The target was a nucleotidyltransferase domain-containing protein from the Terrabacteria group, shown in what may be just one domain: MSATDDILDEVVRRIADQVHPRRVILFGSAARGQQHRDSDFDLLVVMPDGTHRRRTAQYLYAHLGSDRPPVDLVVATETDIELHGDTPGYIYRAALREGKELHAA

The starting design was a minibinder of 82 residues: MTREEVIEYLRRRFAGDPALLERLIHFVQTMIGDDDDDDPEARRYARAMLEVFEAIPSERLDRMSRRELFDAVEDRFEREYG

Co-folded model of the target and the binder:
Amino acid sequence: MSATDDILDEVVRRIADQVHPRRVILFGSAARGQQHRDSDFDLLVVMPDGTHRRRTAQYLYAHLGSDRPPVDLVVATETDIELHGDTPGYIYRAALREGKELHAA
Amino acid sequence: MTREEVIEYLRRRFAGDPALLERLIHFVQTMIGDDDDDDPEARRYARAMLEVFEAIPSERLDRMSRRELFDAVEDRFEREYG
Repeated sequence: MSATDDILDEVVRRIADQVHPRRVILFGSAARGQQHRDSDFDLLVVMPDGTHRRRTAQYLYAHLGSDRPPVDLVVATETDIELHGDTPGYIYRAALREGKELHAA
Repeated sequence: MTREEVIEYLRRRFAGDPALLERLIHFVQTMIGDDDDDDPEARRYARAMLEVFEAIPSERLDRMSRRELFDAVEDRFEREYG
């Protein structure tokens, strides 16, 4: 538990330093306390409007390293969250309902 | 190629596997936003996504993480448009 929490804290800190998100939210199996064999950390990274979602994800994957634990990133803008944060069928809704906020700016 | 065209392909191909369909639609939605329909690069990226989905058997797609899908699409996109 504490070693995993330390590693996750470091990943979140790197994300915060590199791209300055508004929020970082842990979701998926890790947030539910379930199944941790081969589980990635699912992170929703909420960025200011104007952010290019794909290029930000590309940048983060390149600069967070390929170390363990593996992370799966979802990059969204604040407007994405406003428009679709409660929309059935979008991943944002599940992440916001089940997620654990690890960073807020 | 538009985001909606990729999603329509996914609905046709994966109608029998709702869980996989949902995961792939979520992936597409996070990579191409509502506001990207007029962006030529986003349209090329949508084509790269479609090509990856077409090339990979459903049982393999079912086991791929979001990062693995991202890497596959990025590799395809770079080969074709980089």

The site had a positively charged patch at target R53, R54 and R55, followed along a helix by A57, Q58 and Y61. It also took in a strand from V71 to V75 and a region around H84, G89, Y90, I91 and Y92. The binder met this surface with its second, third and fifth helices and an acidic loop. Every structure here was predicted and every effect rests on a computed score for the interface, so nothing was measured.

## Variant 1: G33P

We began with G33P in the binder's acidic loop, and predicted binding was weaker than for the starting design. The glycine had only grazed target R53, while proline packed against it. However, binder D34 lost its hydrogen bond to target H84, and binder D35 its salt bridge to R53. Proline restricts the backbone, which may have kept these neighbors from their partners.

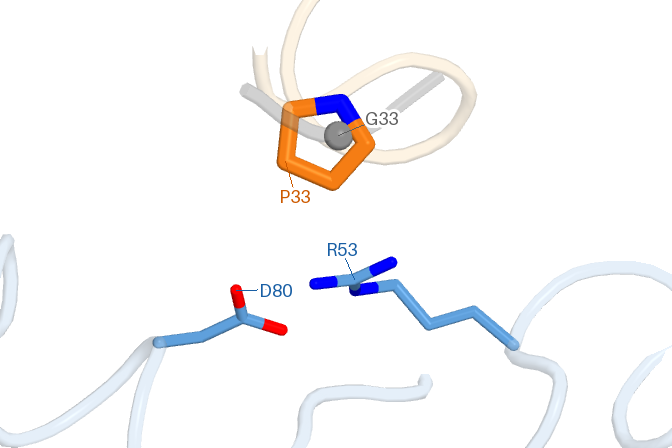
The binder's G33P change near target R53 and D80, with the old side chain in gray, the new one in orange and target residues in blue. Only one of the repeated predictions is pictured each time, with dashes for its possible hydrogen bonds; some don't hold up in repeat predictions, and the text doesn't count them.

## Variant 2: R67S

R67S, in the binder's fifth helix, was inferior by the score. Like arginine, serine touched target Y61 and made a backbone hydrogen bond to target D72, and it even added another bond to D72. The contacts alone did not explain the decline, though a short side chain may cover Y61 less well.

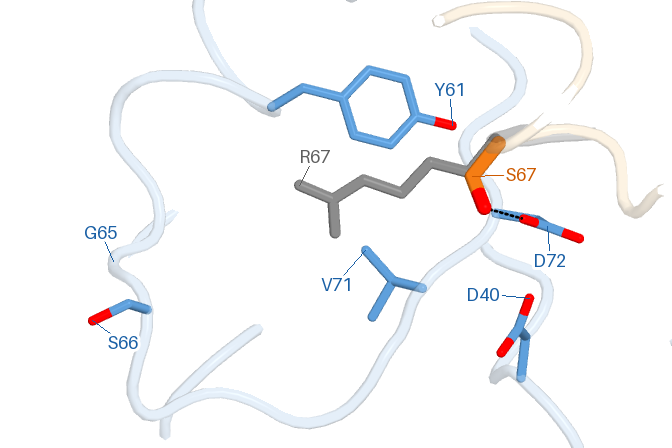
R67S among target Y61, V71 and D72.

## Variant 3: R66F

One position earlier, R66F lowered predicted affinity. Arginine had formed a salt bridge with target D42 and lain against D72 and V74, and phenylalanine kept only the D72 contact. Binder H26 and Q29 also lost contacts with the target's G89–Y90 loop, although binder D34 gained a hydrogen bond to Y90. An uncharged ring probably suited the two target aspartates poorly.

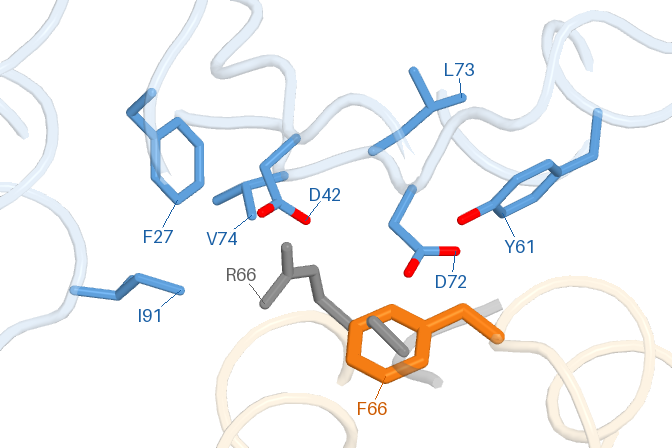
R66F with target D42, D72 and V74.

## Variant 4: R3K

With R3K in the binder's first helix, predicted binding stayed about the same. Both residues merely brushed target Y90, so exchanging one long, positive side chain for another altered little.

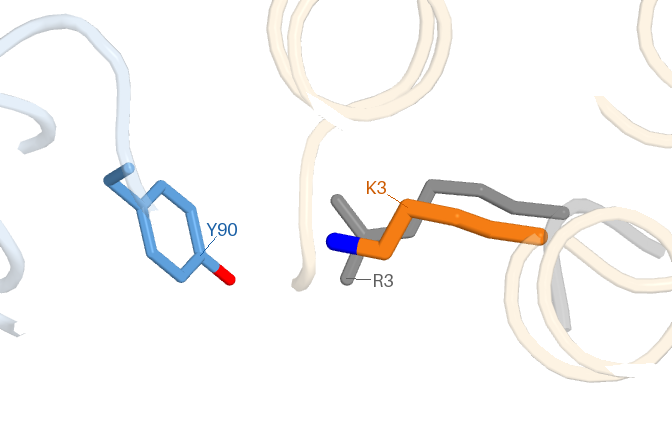
R3K beside target Y90.

## Variant 5: R67I

Back in the fifth helix, R67I gave weaker predicted binding. Isoleucine still rested on target Y61, but the backbone hydrogen bond to target D72 disappeared, as did the bond from binder E74 to target Q58. Since serine had kept the D72 bond and also fallen short, arginine's length or charge may have been what both replacements lacked.

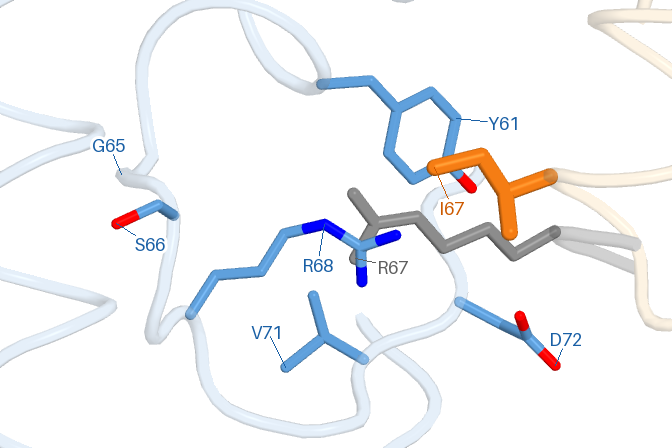
R67I near target Y61, R68 and D72.

## Variant 6: R3I

R3I was on a par with the running best, still the starting design. The faint contact with target Y90 vanished, along with the hydrogen bond from binder D34 to target H84. Apparently neither was essential here.

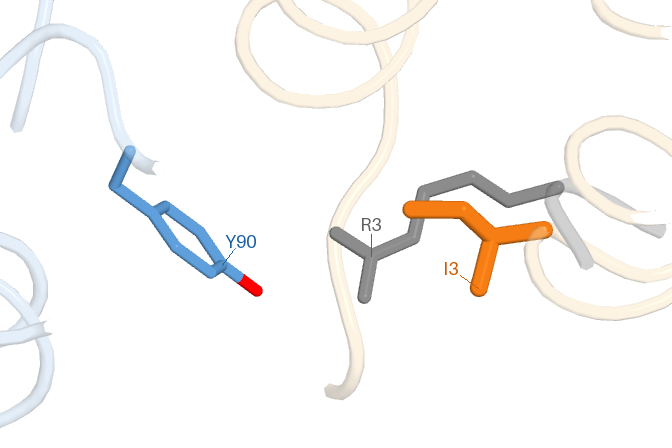
R3I and target Y90.

## Variant 7: Y45F

In the binder's third helix, Y45F left predicted affinity essentially unchanged. Either ring lay against target R54, which suggested that the tyrosine hydroxyl contributed little.

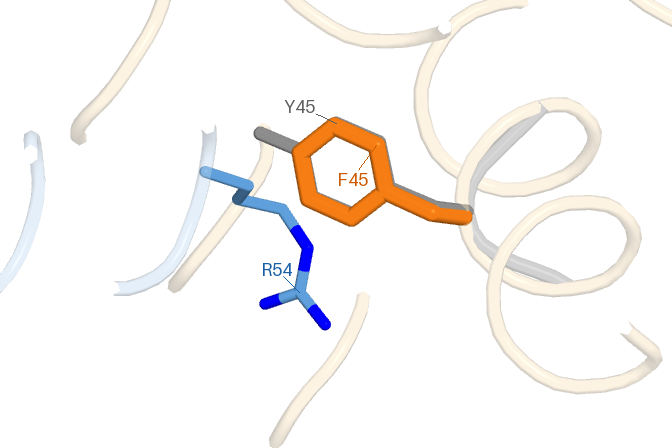
Y45F next to target R54.

## Variant 8: E78D

The score was indifferent to E78D, late in the binder's fifth helix. Neither acid held a lasting contact with the target, so the shorter side chain had little to disturb.

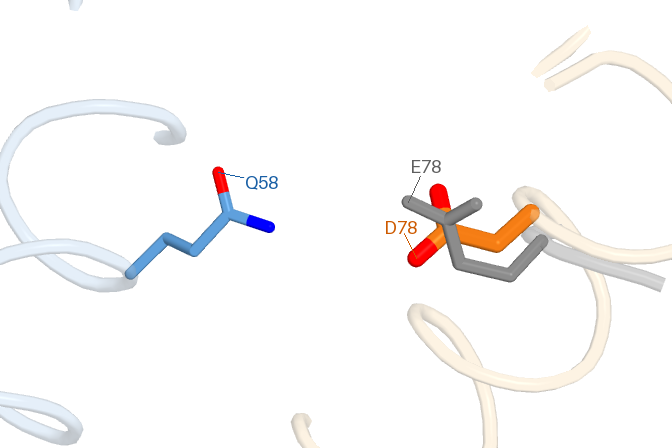
E78D with target Q58.

## Variant 9: H26Q

H26Q, in the binder's second helix, was far superior by the score and became the running best. Histidine had hydrogen-bonded to the backbone of target G89 and packed against Y90 and I91. Glutamine kept the bond and the I91 contact but let go of Y90. So large a gain was not evident from these contacts, although a flexible amide might meet the backbone at a better angle than a ring can.

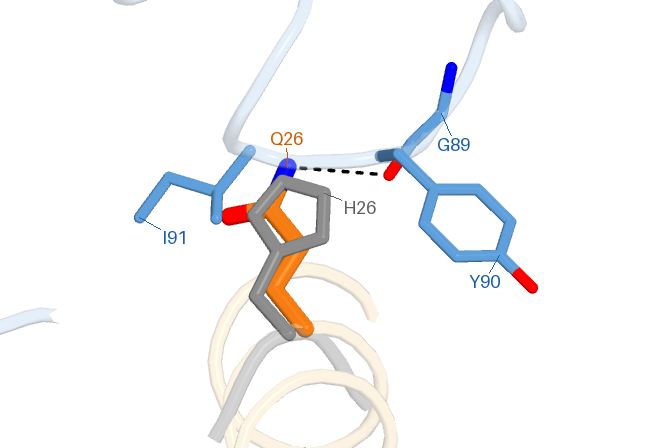
H26Q at target G89, Y90 and I91.

## Variant 10: Y45W

Adding Y45W raised predicted affinity, and this design, with Q26 and W45, became the running best. Tryptophan lay against target R54 as tyrosine had. Around it, binder M31 gained a backbone hydrogen bond to R54, binder D36 a salt bridge to R54, and binder E41 a hydrogen bond to target H52. Binder E74 gave up its contacts with R54. Aromatic faces pair well with arginine, and the broader ring may have settled R54 among new partners in a way the smaller rings did not.

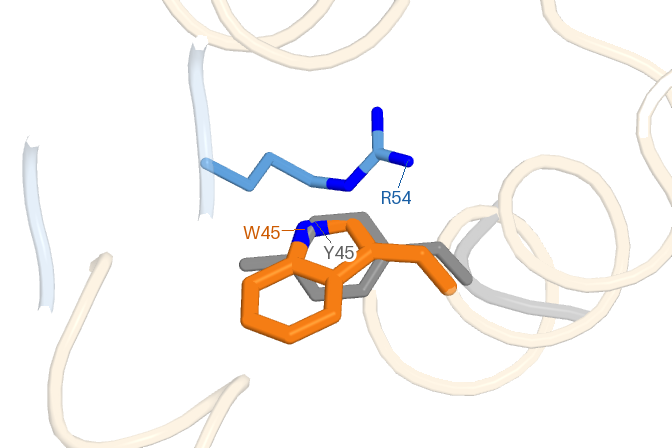
Y45W beside target R54.

## Variant 11: G33P

On this new background, G33P made predicted binding far weaker. Proline again pressed on target R53, where glycine had scarcely reached, and it added a backbone hydrogen bond to target Y90. But binder D35 lost its salt bridge to R53, and binder D36 lost those to R53 and R54. Both proline variants thus suggested that the loop needed glycine's freedom to place its acids.

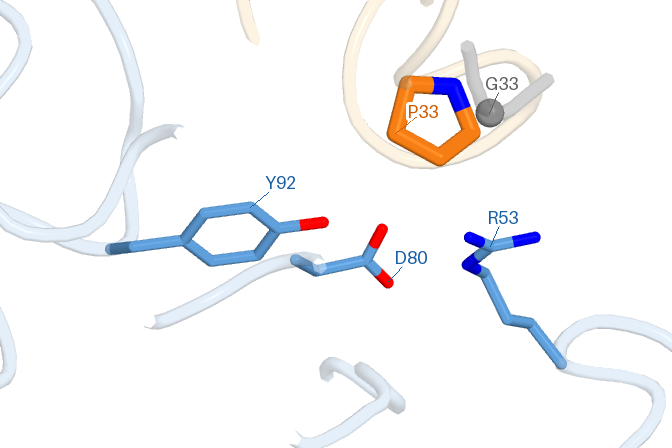
G33P near target R53, D80 and Y92.

## Variant 12: R66N

The binder change R66N was far inferior to the running best by the score. Asparagine touched target D72 and made a backbone hydrogen bond to it, but lacked arginine's salt bridge to target D42 and its contact with V74. Among other shifts, binder T30 left target Y92 and binder E41 left target H52. As with phenylalanine, the loss of a long, positive side chain near two aspartates was a plausible cause.

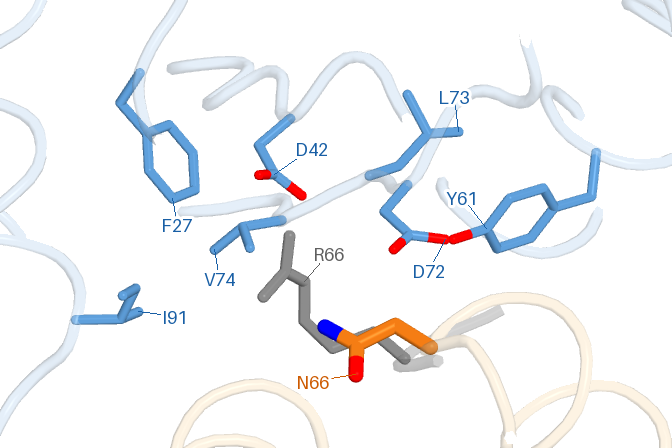
R66N with target D42, D72 and V74.

## Variant 13: D36W

Predicted affinity fell sharply with D36W in the binder's acidic loop. Aspartate had formed salt bridges with target R53 and R54, whereas tryptophan found no stable partner. Binder M31 and E41 also lost their hydrogen bonds to target R54 and H52, and a new one from binder R3 to target Y90 evidently did not compensate. This position seemed to need a negative charge.

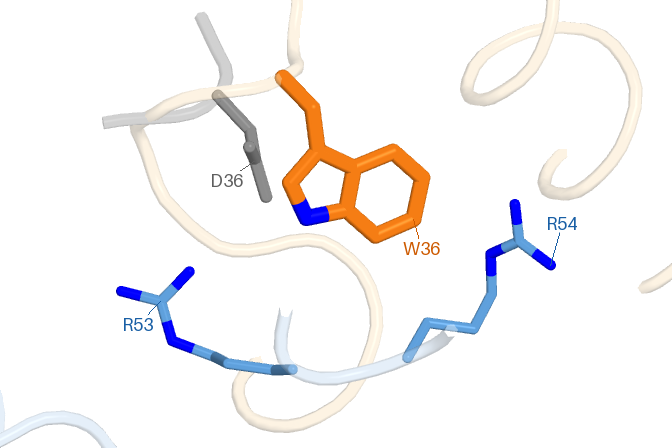
D36W with target R53 and R54.

## Variant 14: Q26R

Q26R in the binder's second helix weakened predicted binding. Arginine kept both the hydrogen bond to the target G89 backbone and the packing on I91, so the contacts offered no explanation. Its extra length or charge may have fitted less comfortably than the neutral amide.

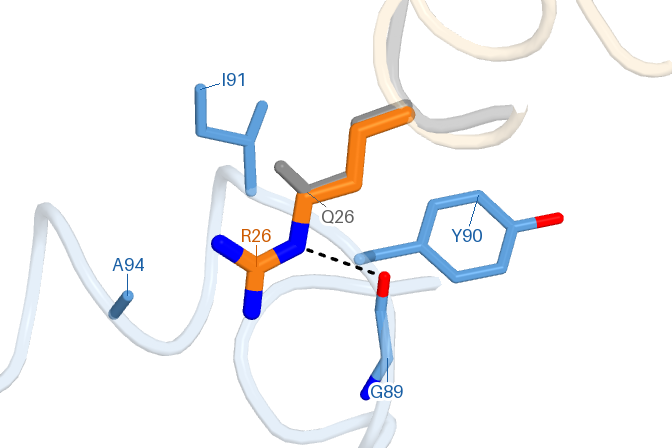
Q26R near target G89, Y90, I91 and A94.

## Variant 15: F70T

With F70T in the binder's fifth helix, predicted affinity was much lower. Phenylalanine had spread across target R54, A57, Q58 and Y61, and threonine held on to none of them. Binder M31 picked up some packing on R54, but the face of that target helix had probably lost its main hydrophobic partner.

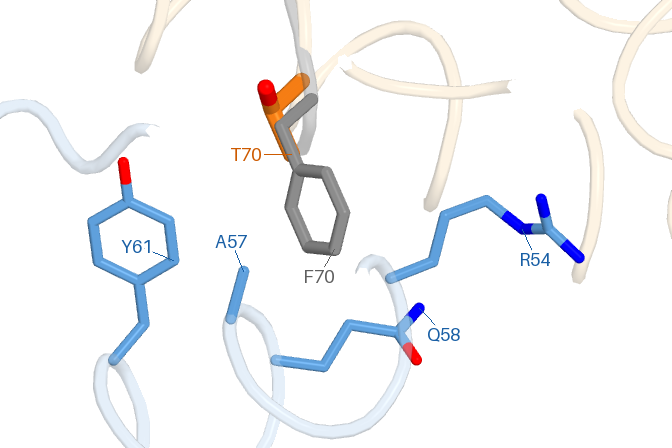
F70T facing target R54, A57, Q58 and Y61.

## Variant 16: E68W

E68W, on the same binder helix, made no clear difference to the score. Glutamate had been only fleetingly near target R68, and tryptophan made no sustained contact. Binder R67 lost a hydrogen bond to the target P69 backbone but also escaped the like charge of target R68, and the two effects may have offset each other.

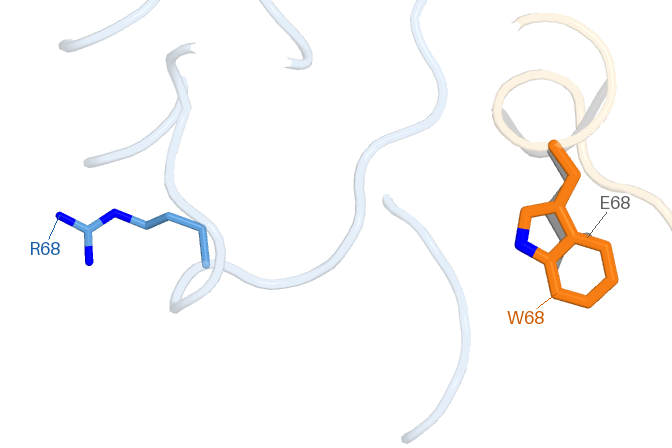
The binder's E68W with target R68.

## Variant 17: Q26F

Predicted binding was much weaker after the binder change Q26F. The ring packed against target G89, Y90 and I91 but could not make glutamine's hydrogen bond to the G89 backbone. Farther away, binder T30 lost target Y92, and binder D36 lost both salt bridges. Taken with histidine and arginine, this suggested that the bond mattered, and so did the shape of the side chain making it.

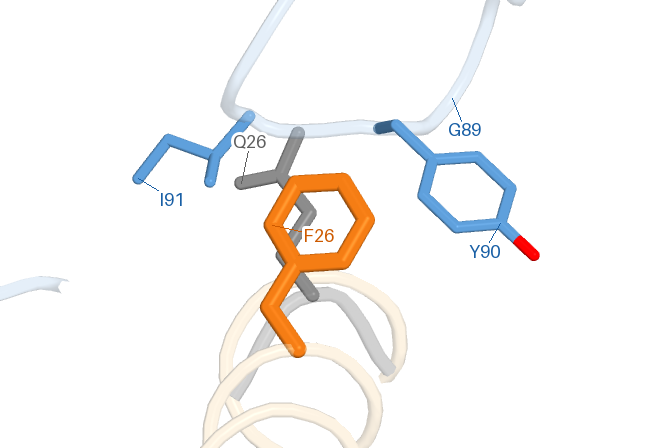
Q26F at target G89, Y90 and I91.

## Variant 18: D36E

D36E in the binder's acidic loop was superior by the score and became the running best. Glutamate kept aspartate's salt bridges to target R53 and R54, while binder E41 lost its bridge to target R55. No new contact accounted for the gain, but the extra carbon may have let the charge reach both arginines with less strain.

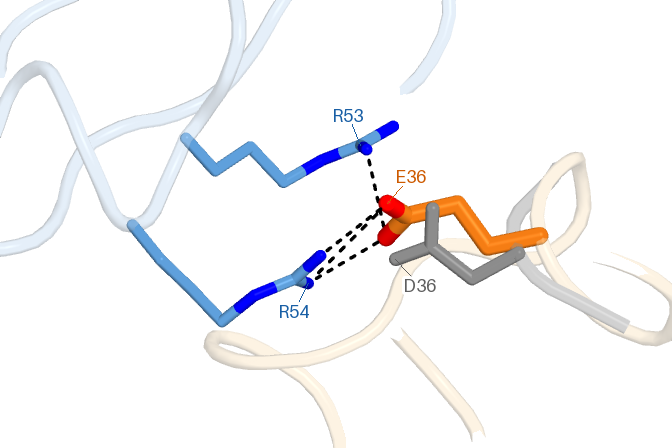
D36E with target R53 and R54.

## What the predictions favored

The best design overall carried H26Q, Y45W and D36E: MTREEVIEYLRRRFAGDPALLERLIQFVQTMIGDDEDDDPEARRWARAMLEVFEAIPSERLDRMSRRELFDAVEDRFEREYG

It was far superior to the starting design by the score, and its interface was predicted with confidence.

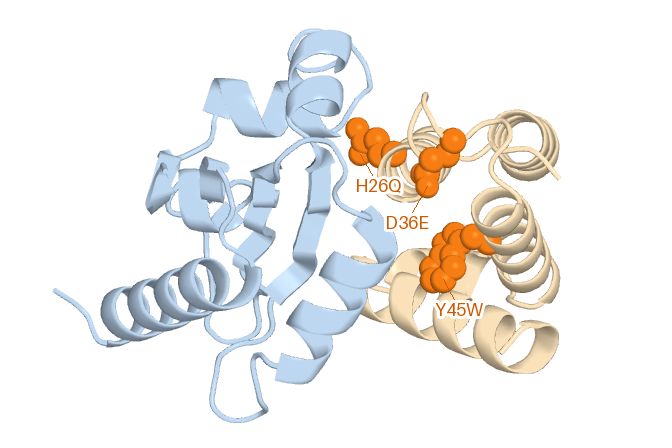
The whole final complex, with the target in pale blue, the binder in pale orange and the side chains that differ from the start as orange spheres.

At target R53 and R54, the predictions favored acids backed by a broad aromatic ring. Binder D35, E36 and E41 supplied the charge and W45 the ring, with glutamate preferred to aspartate at position 36. At the target G89 backbone, they favored a neutral, flexible hydrogen-bond donor, with binder Q26 ahead of histidine, arginine and phenylalanine.

Along the target helix from R54 to Y61, they favored the large hydrophobic side chain of binder F70. Near target D72, V74 and Y61, arginines at binder positions 66 and 67 outdid every replacement tried, although the R66 salt bridge to target D42 was absent from the final model. Binder positions 3, 68 and 78 tolerated the changes made there.

The things to avoid, by these predictions, were proline at binder position 33, a bulky uncharged residue at 36, a small one at 70, a purely hydrophobic ring at 26, and giving up the arginine at 66 or 67.